The starting design was a helical minibinder of 72 residues, set against an MmcQ/YjbR family DNA-binding protein from Bradyrhizobium. All structures and rankings here were computed, so every effect on binding is a prediction and not a measurement.

Target sequence: MSQARFRKIALSLPDAVEGAHRGHADFRVGTRIFATLGYPDADWGMVKLTPEQQAMVVEAEPEIFRPVPGGWGKGGSTNVRLAKADPATLRSALTMARDNITARPAKKAPVKNARAKKSS

Starting binder: MKITEEQYEFYYFAAVVFLSEEYGIDVDSLSEEQLRIIVVKAIEKGGPDFEDEEQSMEVFQGFIEFFVEAMQ

Co-folded model of the target and the binder:
């Protein structure tokens, strides 16, 4: 039930598509992931927020949101407790995460031009 | 270095989200084996042995970037 609600809301956002890695769903705009579902277990989703947004939602609703443990969470990745999150709260968090992708262009690849010059 | 499957999965998903969100890299274009190699090597350089967790994640991410560049 709760996983289905998270998935439905994520996929309702503009241009959102679903992918997966190691059996856990993720949600993307283009190639960029803004949310995941089912990691670390079925009780949790994750939304990629800015650290400022993370601080705000954790302060406002600490029973729903908590930072991903460790240094990964310090970058703004935020776990969502699915059993506690109402639909309006999920929509707000997922919308923020999805909109962050369009607000900040991806960095250029860290790739040097060496492969572009080889035609083997 | 020896890590648990839980630790590996944590760093695996941290790497996937980092590459995807920060760099827009199509993580489906990397095989599971390529991702595993990258993640394991980066853990050796910046994984759970660091005392400062924030510095540890920064080092880990730096090696993830380096290894992806090297594997193209």
């Amino acid at each position: 039930m709760s996983q289905a609600r998270f998935r439905k809301i994520a996929l309702s956002l503009p241009d959102a598509v679903e992918g997966a890695h190691r059996g856990h769903a993720d949600f993307r705009v283009g190639t960029r992931i803004f949310a995941t579902l089912g990691y670390p277990d079925a009780d949790w989703g994750m939304v990629k927020l800015t650290p400022e947004q993370q601080a705000m939602v954790v302060e406002a609703e600490p029973e729903i949101f908590r930072p991903v443990p460790g240094g990964w969470g310090k970058g703004g990745s935020t776990n969502v407790r699915l059993a506690k999150a109402d639909p309006a709260t999920l929509r707000s968090a997922l919308t923020m995460a999805r909109d962050n992708i369009t607000a900040r262009p991806a960095k250029k690849a860290p790739v040097k031009n060496a492969r572009a010059k080889k035609s083997s | 270095m020896k890590i648990t499957e839980e630790q590996y999965e944590f760093y695996y998903f941290a790497a996937v989200v980092f590459l995807s969100e920060e760099y827009g890299i199509d993580v489906d274009s990397l095989s599971e084996e390529q991702l595993r190699i990258i993640v394991v090597k980066a853990i050796e350089k910046g994984g759970p042995d660091f005392e400062d967790e924030e510095q540890s994640m920064e080092v880990f991410q730096g090696f993830i970037e380096f290894f992806v560049e090297a594997m193209q």

The binder's first helix supplied most of the interface. Its Phe10, Phe13, Ala14 and Val17 gathered around target Trp72, while its Glu21 and Glu22 faced a basic patch formed by target Arg32, Lys48, Arg104 and Lys107. The following loop reached target His21, Arg28 and Thr31, and the third helix also touched Trp72.

## Variant 1: M57E, V59T, V68A

Together, M57E, V59T and V68A ranked far higher than the start. In the binder's third helix, Met57 had rested on target Gly71 and Trp72, whereas Glu57 formed a salt bridge with target Lys74. Binder Phe50, Ser56 and Phe60 gained contacts along the target's Pro69 to Trp72 stretch. Binder position 59 stayed off the interface and Ala68 only grazed it, making Glu57 a plausible but unproven cause. This became the baseline, the design on which further replacements were made.

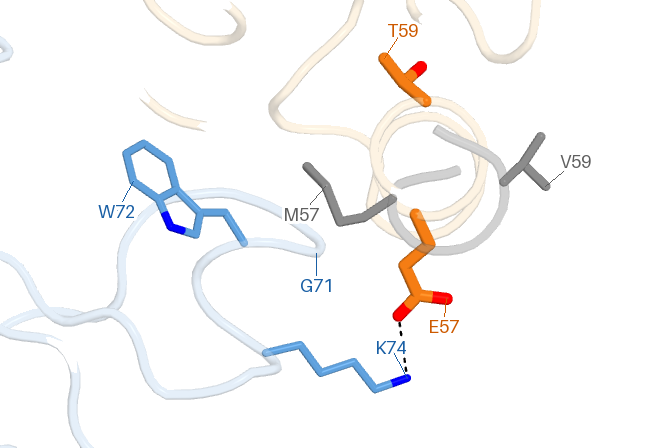
M57E and V59T with target Gly71, Trp72 and Lys74, showing old side chains in gray, new ones in orange and target residues in blue. In every panel, a dashed line is a polar contact in that particular model; the text follows the consensus of the predictions, so the two can differ.

## Variant 2: S20V, F50N

The pair S20V and F50N ranked far lower than the baseline. Binder Ser20 had hydrogen-bonded to the backbone of target Thr31 and Ile33, and binder Phe50 had lain against target Pro69. Valine lacks the hydroxyl and asparagine the aromatic ring, but the complex could not be placed reliably, so the new contacts were unknown.

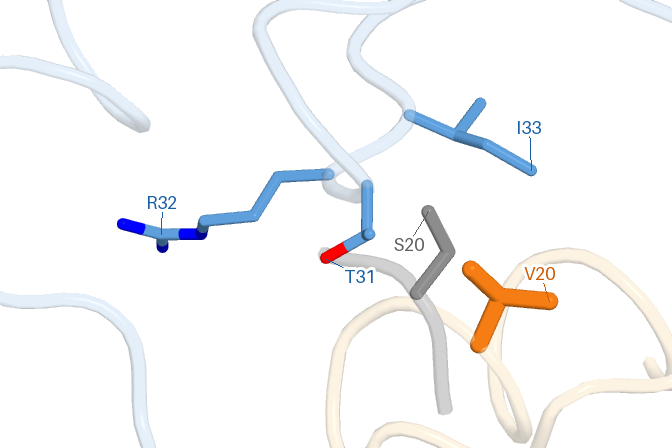
S20V with target Thr31, Arg32 and Ile33.

## Variant 3: G24S, D28M

With G24S and D28M in the binder's loop, the design ranked much lower. Ser24 kept glycine's backbone hydrogen bond to target Thr31 and added contacts there and with target Arg32. Met28 leaned on target His21 and Arg28, losing aspartate's salt bridge to that arginine. Losing either the charge pair or glycine's flexibility may have outweighed the additions.

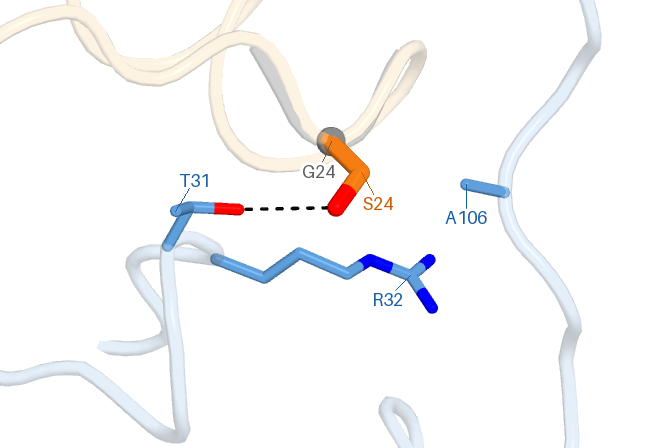
G24S with target Thr31, Arg32 and Ala106.

## Variant 4: A14V, V17G

A14V and V17G sent the ranking far lower. Both first-helix positions had touched target Trp72, and binder Val17 had also met target Met46 and Lys48. No dependable arrangement emerged for the variant. Glycine may have left a cavity and loosened the helix, while valine may have crowded the tryptophan.

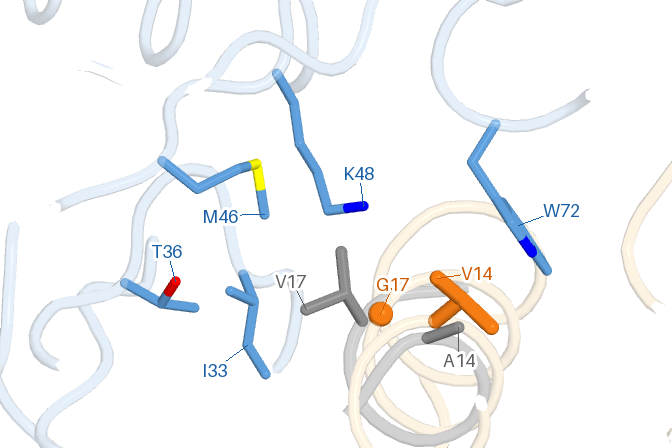
V17G and A14V with target Met46, Lys48 and Trp72.

## Variant 5: F13L, E22V

A far lower rank followed F13L and E22V. Binder Leu13 retained target His24 and Tyr39 and reached Trp72, but lost the ring's contacts with target His21 and Arg22. Binder Val22 kept the backbone hydrogen bond to target Lys107 without glutamate's salt bridge. Either loss could have mattered.

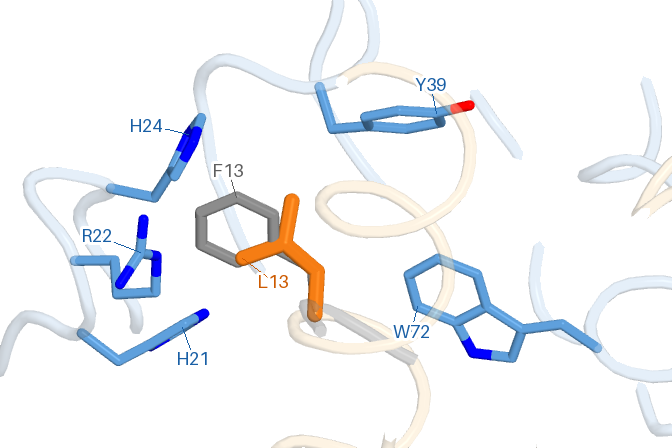
F13L with target His21, Arg22, His24, Tyr39 and Trp72.

## Variant 6: E58I, A70V

The variant carrying E58I and A70V ranked higher and became the baseline. Neither third-helix position touched the target consistently before or after, so the contacts did not explain the gain.

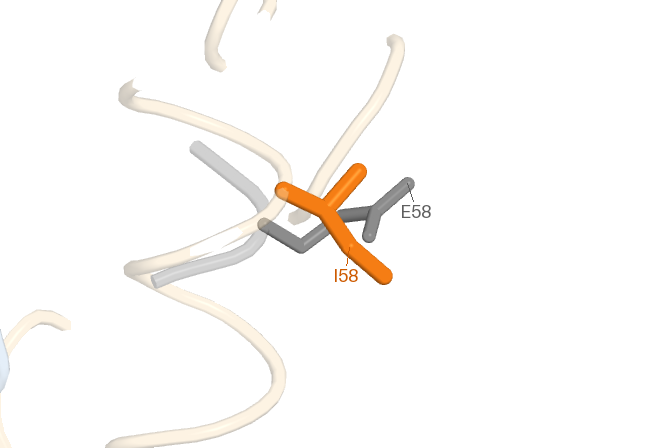
E58I, with no target residue near enough to be drawn.

## Variant 7: E9Y, V17S, A68K

Combining E9Y, V17S and A68K ranked far lower. Binder Tyr9 traded a salt bridge with target Arg22 for contact with target His24. Binder Ser17 made a backbone hydrogen bond to target Lys48 but gave up valine's packing against target Met46, Lys48 and Trp72, suggesting that a small polar group filled this site poorly. Binder Lys68 found no lasting partner.

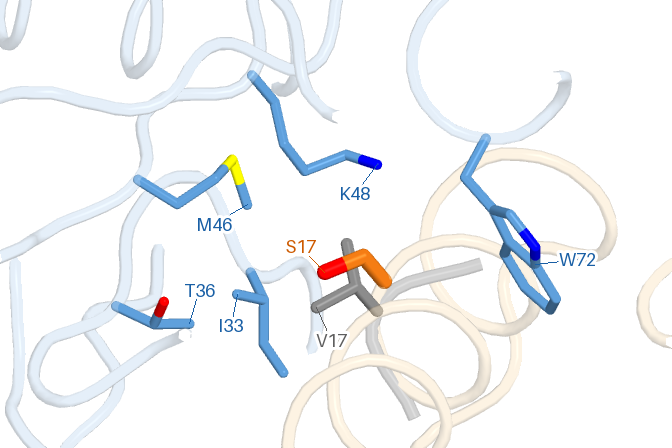
V17S with target Met46, Lys48 and Trp72.

## Variant 8: E32I, F67M

E32I with F67M ranked much lower. Binder Glu32, in the second helix, had only brushed target His21 and Arg22, as binder Phe67 had target Ala109, and neither new residue held a contact. Packing shifted elsewhere, with binder Phe50 leaving target Pro69, but the local changes hardly explained so large a drop.

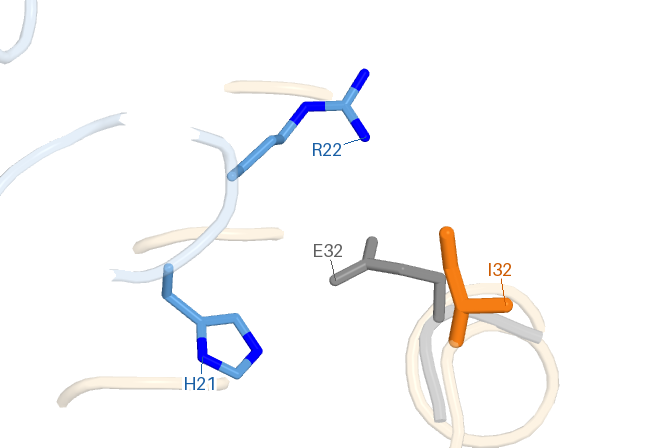
E32I with target His21 and Arg22.

## Variant 9: E57F, T59V, A68V

The replacements E57F, T59V and A68V left the design far lower in rank. Binder positions 57 and 59 had no persistent contact in this variant or its baseline, while the restored binder Val68 pressed more closely on target Lys112. Binder Ser56 lost its hydrogen bond to target Gly71, hinting at a shifted third helix, though the cause remained unclear.

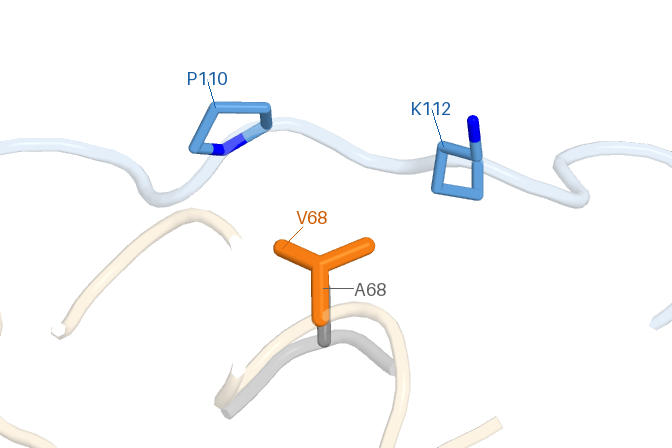
A68V with target Pro110 and Lys112.

## Variant 10: D26P, E32D, I64M

D26P, E32D and I64M together ranked lower. In the binder's loop, Pro26 kept little of aspartate's contact with target Thr31, and binder Asp32 lost an already faint contact. Binder Met64 reached target Ala109 as well as Pro110. Proline may have constrained the loop, but its effect was not isolated.

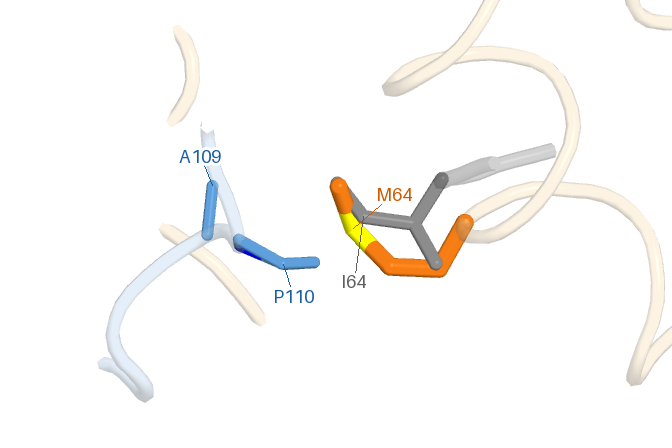
I64M with target Ala109 and Pro110.

## Variant 11: F10Y, I25L, Q72F

The design ranked far lower with F10Y, I25L and Q72F. Binder Tyr10 hydrogen-bonded to the backbone of target Pro69 and Trp72, but lost phenylalanine's contact with target Val68 and its backbone bond to target Tyr39. The hydroxyl may have displaced the ring. Binder Leu25 stayed peripheral, and binder Phe72 exchanged a backbone bond to target Asn113 for contact with target Ala109.

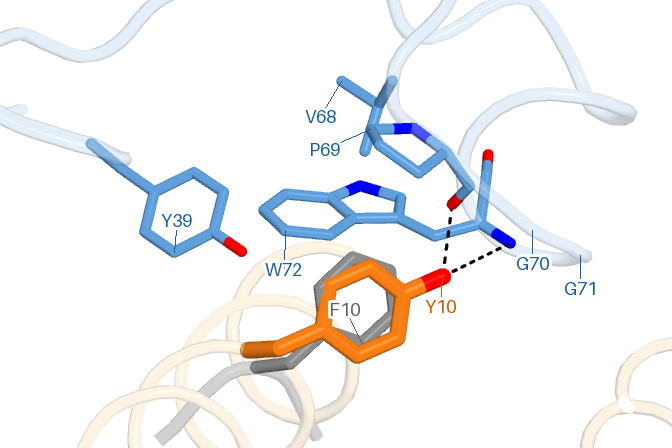
F10Y with target Tyr39, Val68, Pro69 and Trp72.

## Variant 12: V16E, E53V, E69L

V16E, E53V and E69L produced a much lower ranking. Binder Glu16 still lay against target His21, now placing a charge where valine had been. Binder Val53 touched target Gly70 in place of a salt bridge to target Lys74, and binder position 69 remained unengaged. The added charge and the lost pairing were both plausible costs.

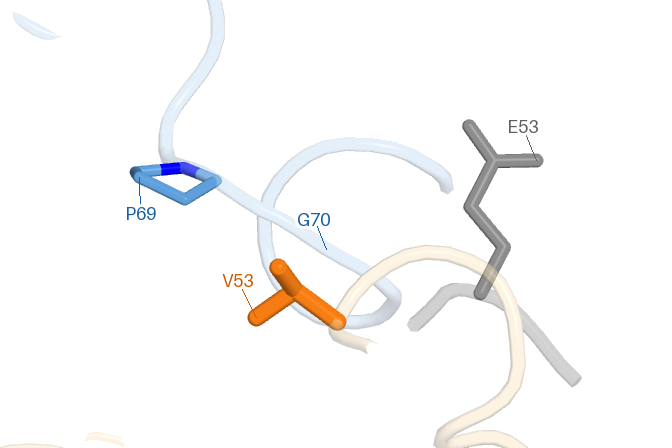
E53V with target Pro69 and Gly70, the old binder overlaid on the new pose.

## Variant 13: A14W, D28H

A14W plus D28H ranked far lower. Binder Trp14 extended beyond alanine's contact with target Trp72 to target Tyr39, Met46 and Val68, while binder His28 replaced the salt bridge to target Arg28 with a hydrogen bond and packing. Binder Tyr12 and Val27 both left target His21, so the added bulk may have unseated its neighbors.

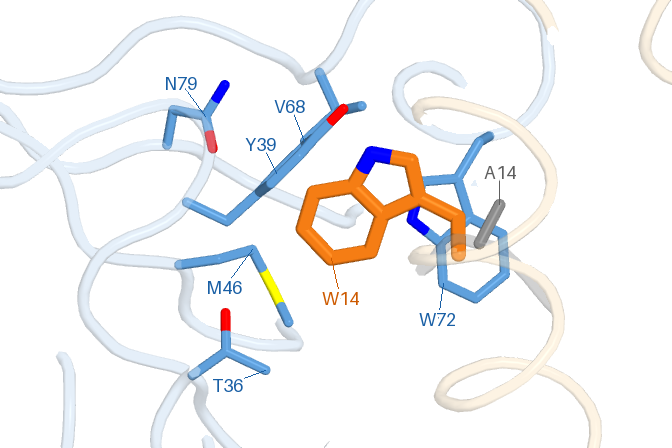
A14W with target Tyr39, Met46, Val68 and Trp72.

## Variant 14: V27H, D28Q

The loop replacements V27H and D28Q ranked much lower. Binder His27 stayed on target His21 and added hydrogen bonds to target Ala20 and Arg28. Binder Gln28 lost the salt bridge to that arginine, which paired with binder Asp26 instead. The rearrangement may have spread, since binder Val17 and Glu21 each lost an interaction with target Lys48.

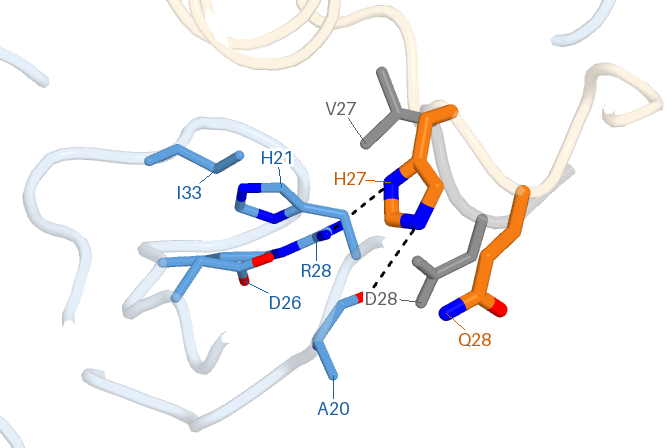
V27H and D28Q with target Ala20, His21 and Arg28.

## Variant 15: E21K, E32K

Reversing charges through E21K and E32K gave a far lower rank. Binder Lys21 preserved glutamate's backbone bond to target Arg32 and its packing against target Lys48 and Ile101, but not its salt bridges to Arg32 and Lys48. Binder Lys32 lost a faint contact near target Arg22. Repulsion from these basic surroundings was a reasonable explanation.

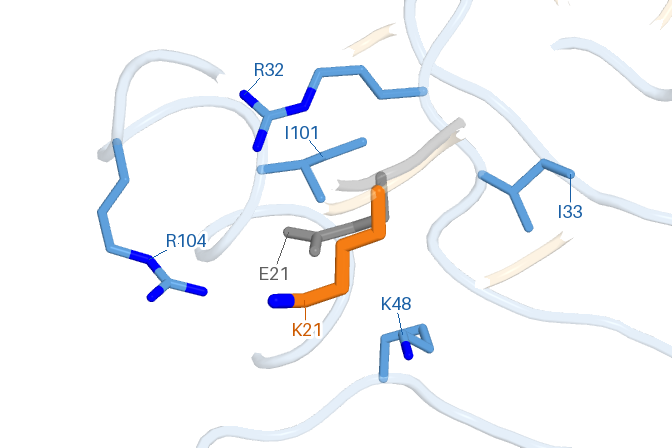
E21K with target Arg32, Lys48, Ile101 and Arg104.

## Variant 16: E21L, F60L

With E21L and F60L, the design ranked higher and became the baseline. Binder Leu21 gave up the salt bridges but kept the backbone bond and nestled against target Arg32, Lys48 and Ile101. Arginine and lysine have long nonpolar stems, which may explain why a neutral side chain fitted here. Binder Leu60 kept target Trp72 and added Gly71, while binder Phe50 gained a backbone hydrogen bond with target Gly70. Neither replacement could be credited alone.

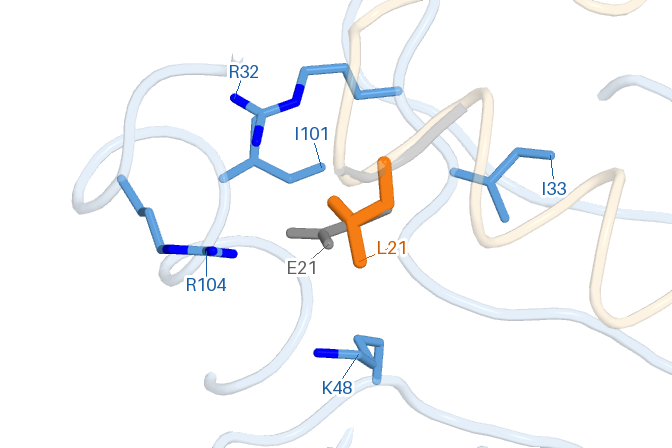
E21L with target Arg32, Lys48, Ile101 and Arg104.

## Variant 17: E6R, A14E

E6R and A14E drove the ranking far lower. Binder Arg6 lost a marginal contact with target Tyr39. Binder Glu14 still touched target Trp72, but binder Val17 left that ring and binder Phe10 left target Pro69. A larger, charged residue probably disturbed this nonpolar cluster.

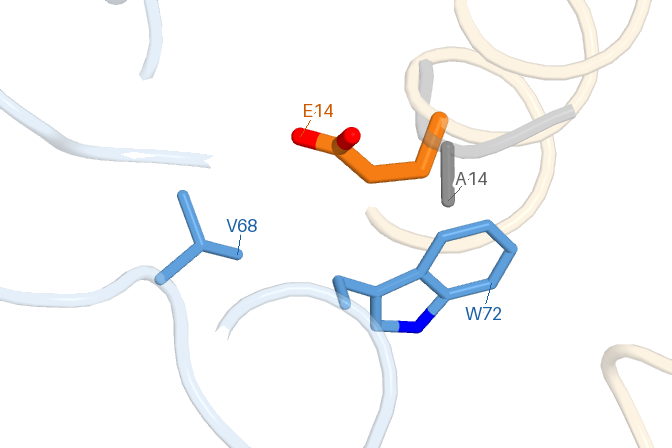
A14E with target Val68 and Trp72.

## The resulting design

The best design was variant 16, which carried E21L, M57E, E58I, V59T, F60L, V68A and A70V. It ranked far higher than the start, and its interface was predicted with confidence.

Final binder: MKITEEQYEFYYFAAVVFLSLEYGIDVDSLSEEQLRIIVVKAIEKGGPDFEDEEQSEITLQGFIEFFAEVMQ

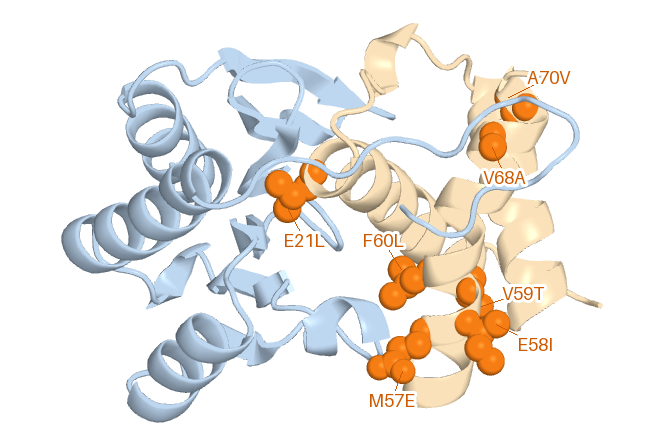
The whole final complex, with the target pale blue, the binder pale orange and side chains that differ from the start as orange spheres.

## What the predictions favored

Replacements always came in groups, so preferences at single positions remained inferences. The predictions favored a nonpolar binder face spanning target His21, Tyr39, Met46 and Trp72: phenylalanine at 10 and 13, a small alanine at 14, and valine at 16 and 17. Binder Phe50, Ser56 and Leu60 extended this coverage along target Pro69 to Trp72.

Around that core, the best design placed the hydroxyl of binder Ser20 against the target backbone and matched acids to bases. Binder Glu9 met target Arg22, Glu22 met target Arg104 and Lys107, Asp28 met target Arg28, and Glu57 met target Lys74. Binder position 21 did not need an acid and accommodated leucine.

The binder changes to avoid, as judged by the lower-ranking variants, were larger residues at 14, glycine or serine at 17, lysine at 21, and loss of Phe10, Phe13, Ser20 or Asp28. Every variant that replaced binder Glu32 also ranked lower, despite its slight contact. Overall, the predictions favored a closely fitted nonpolar center with an acidic rim, and new contacts seldom made up for disturbing either.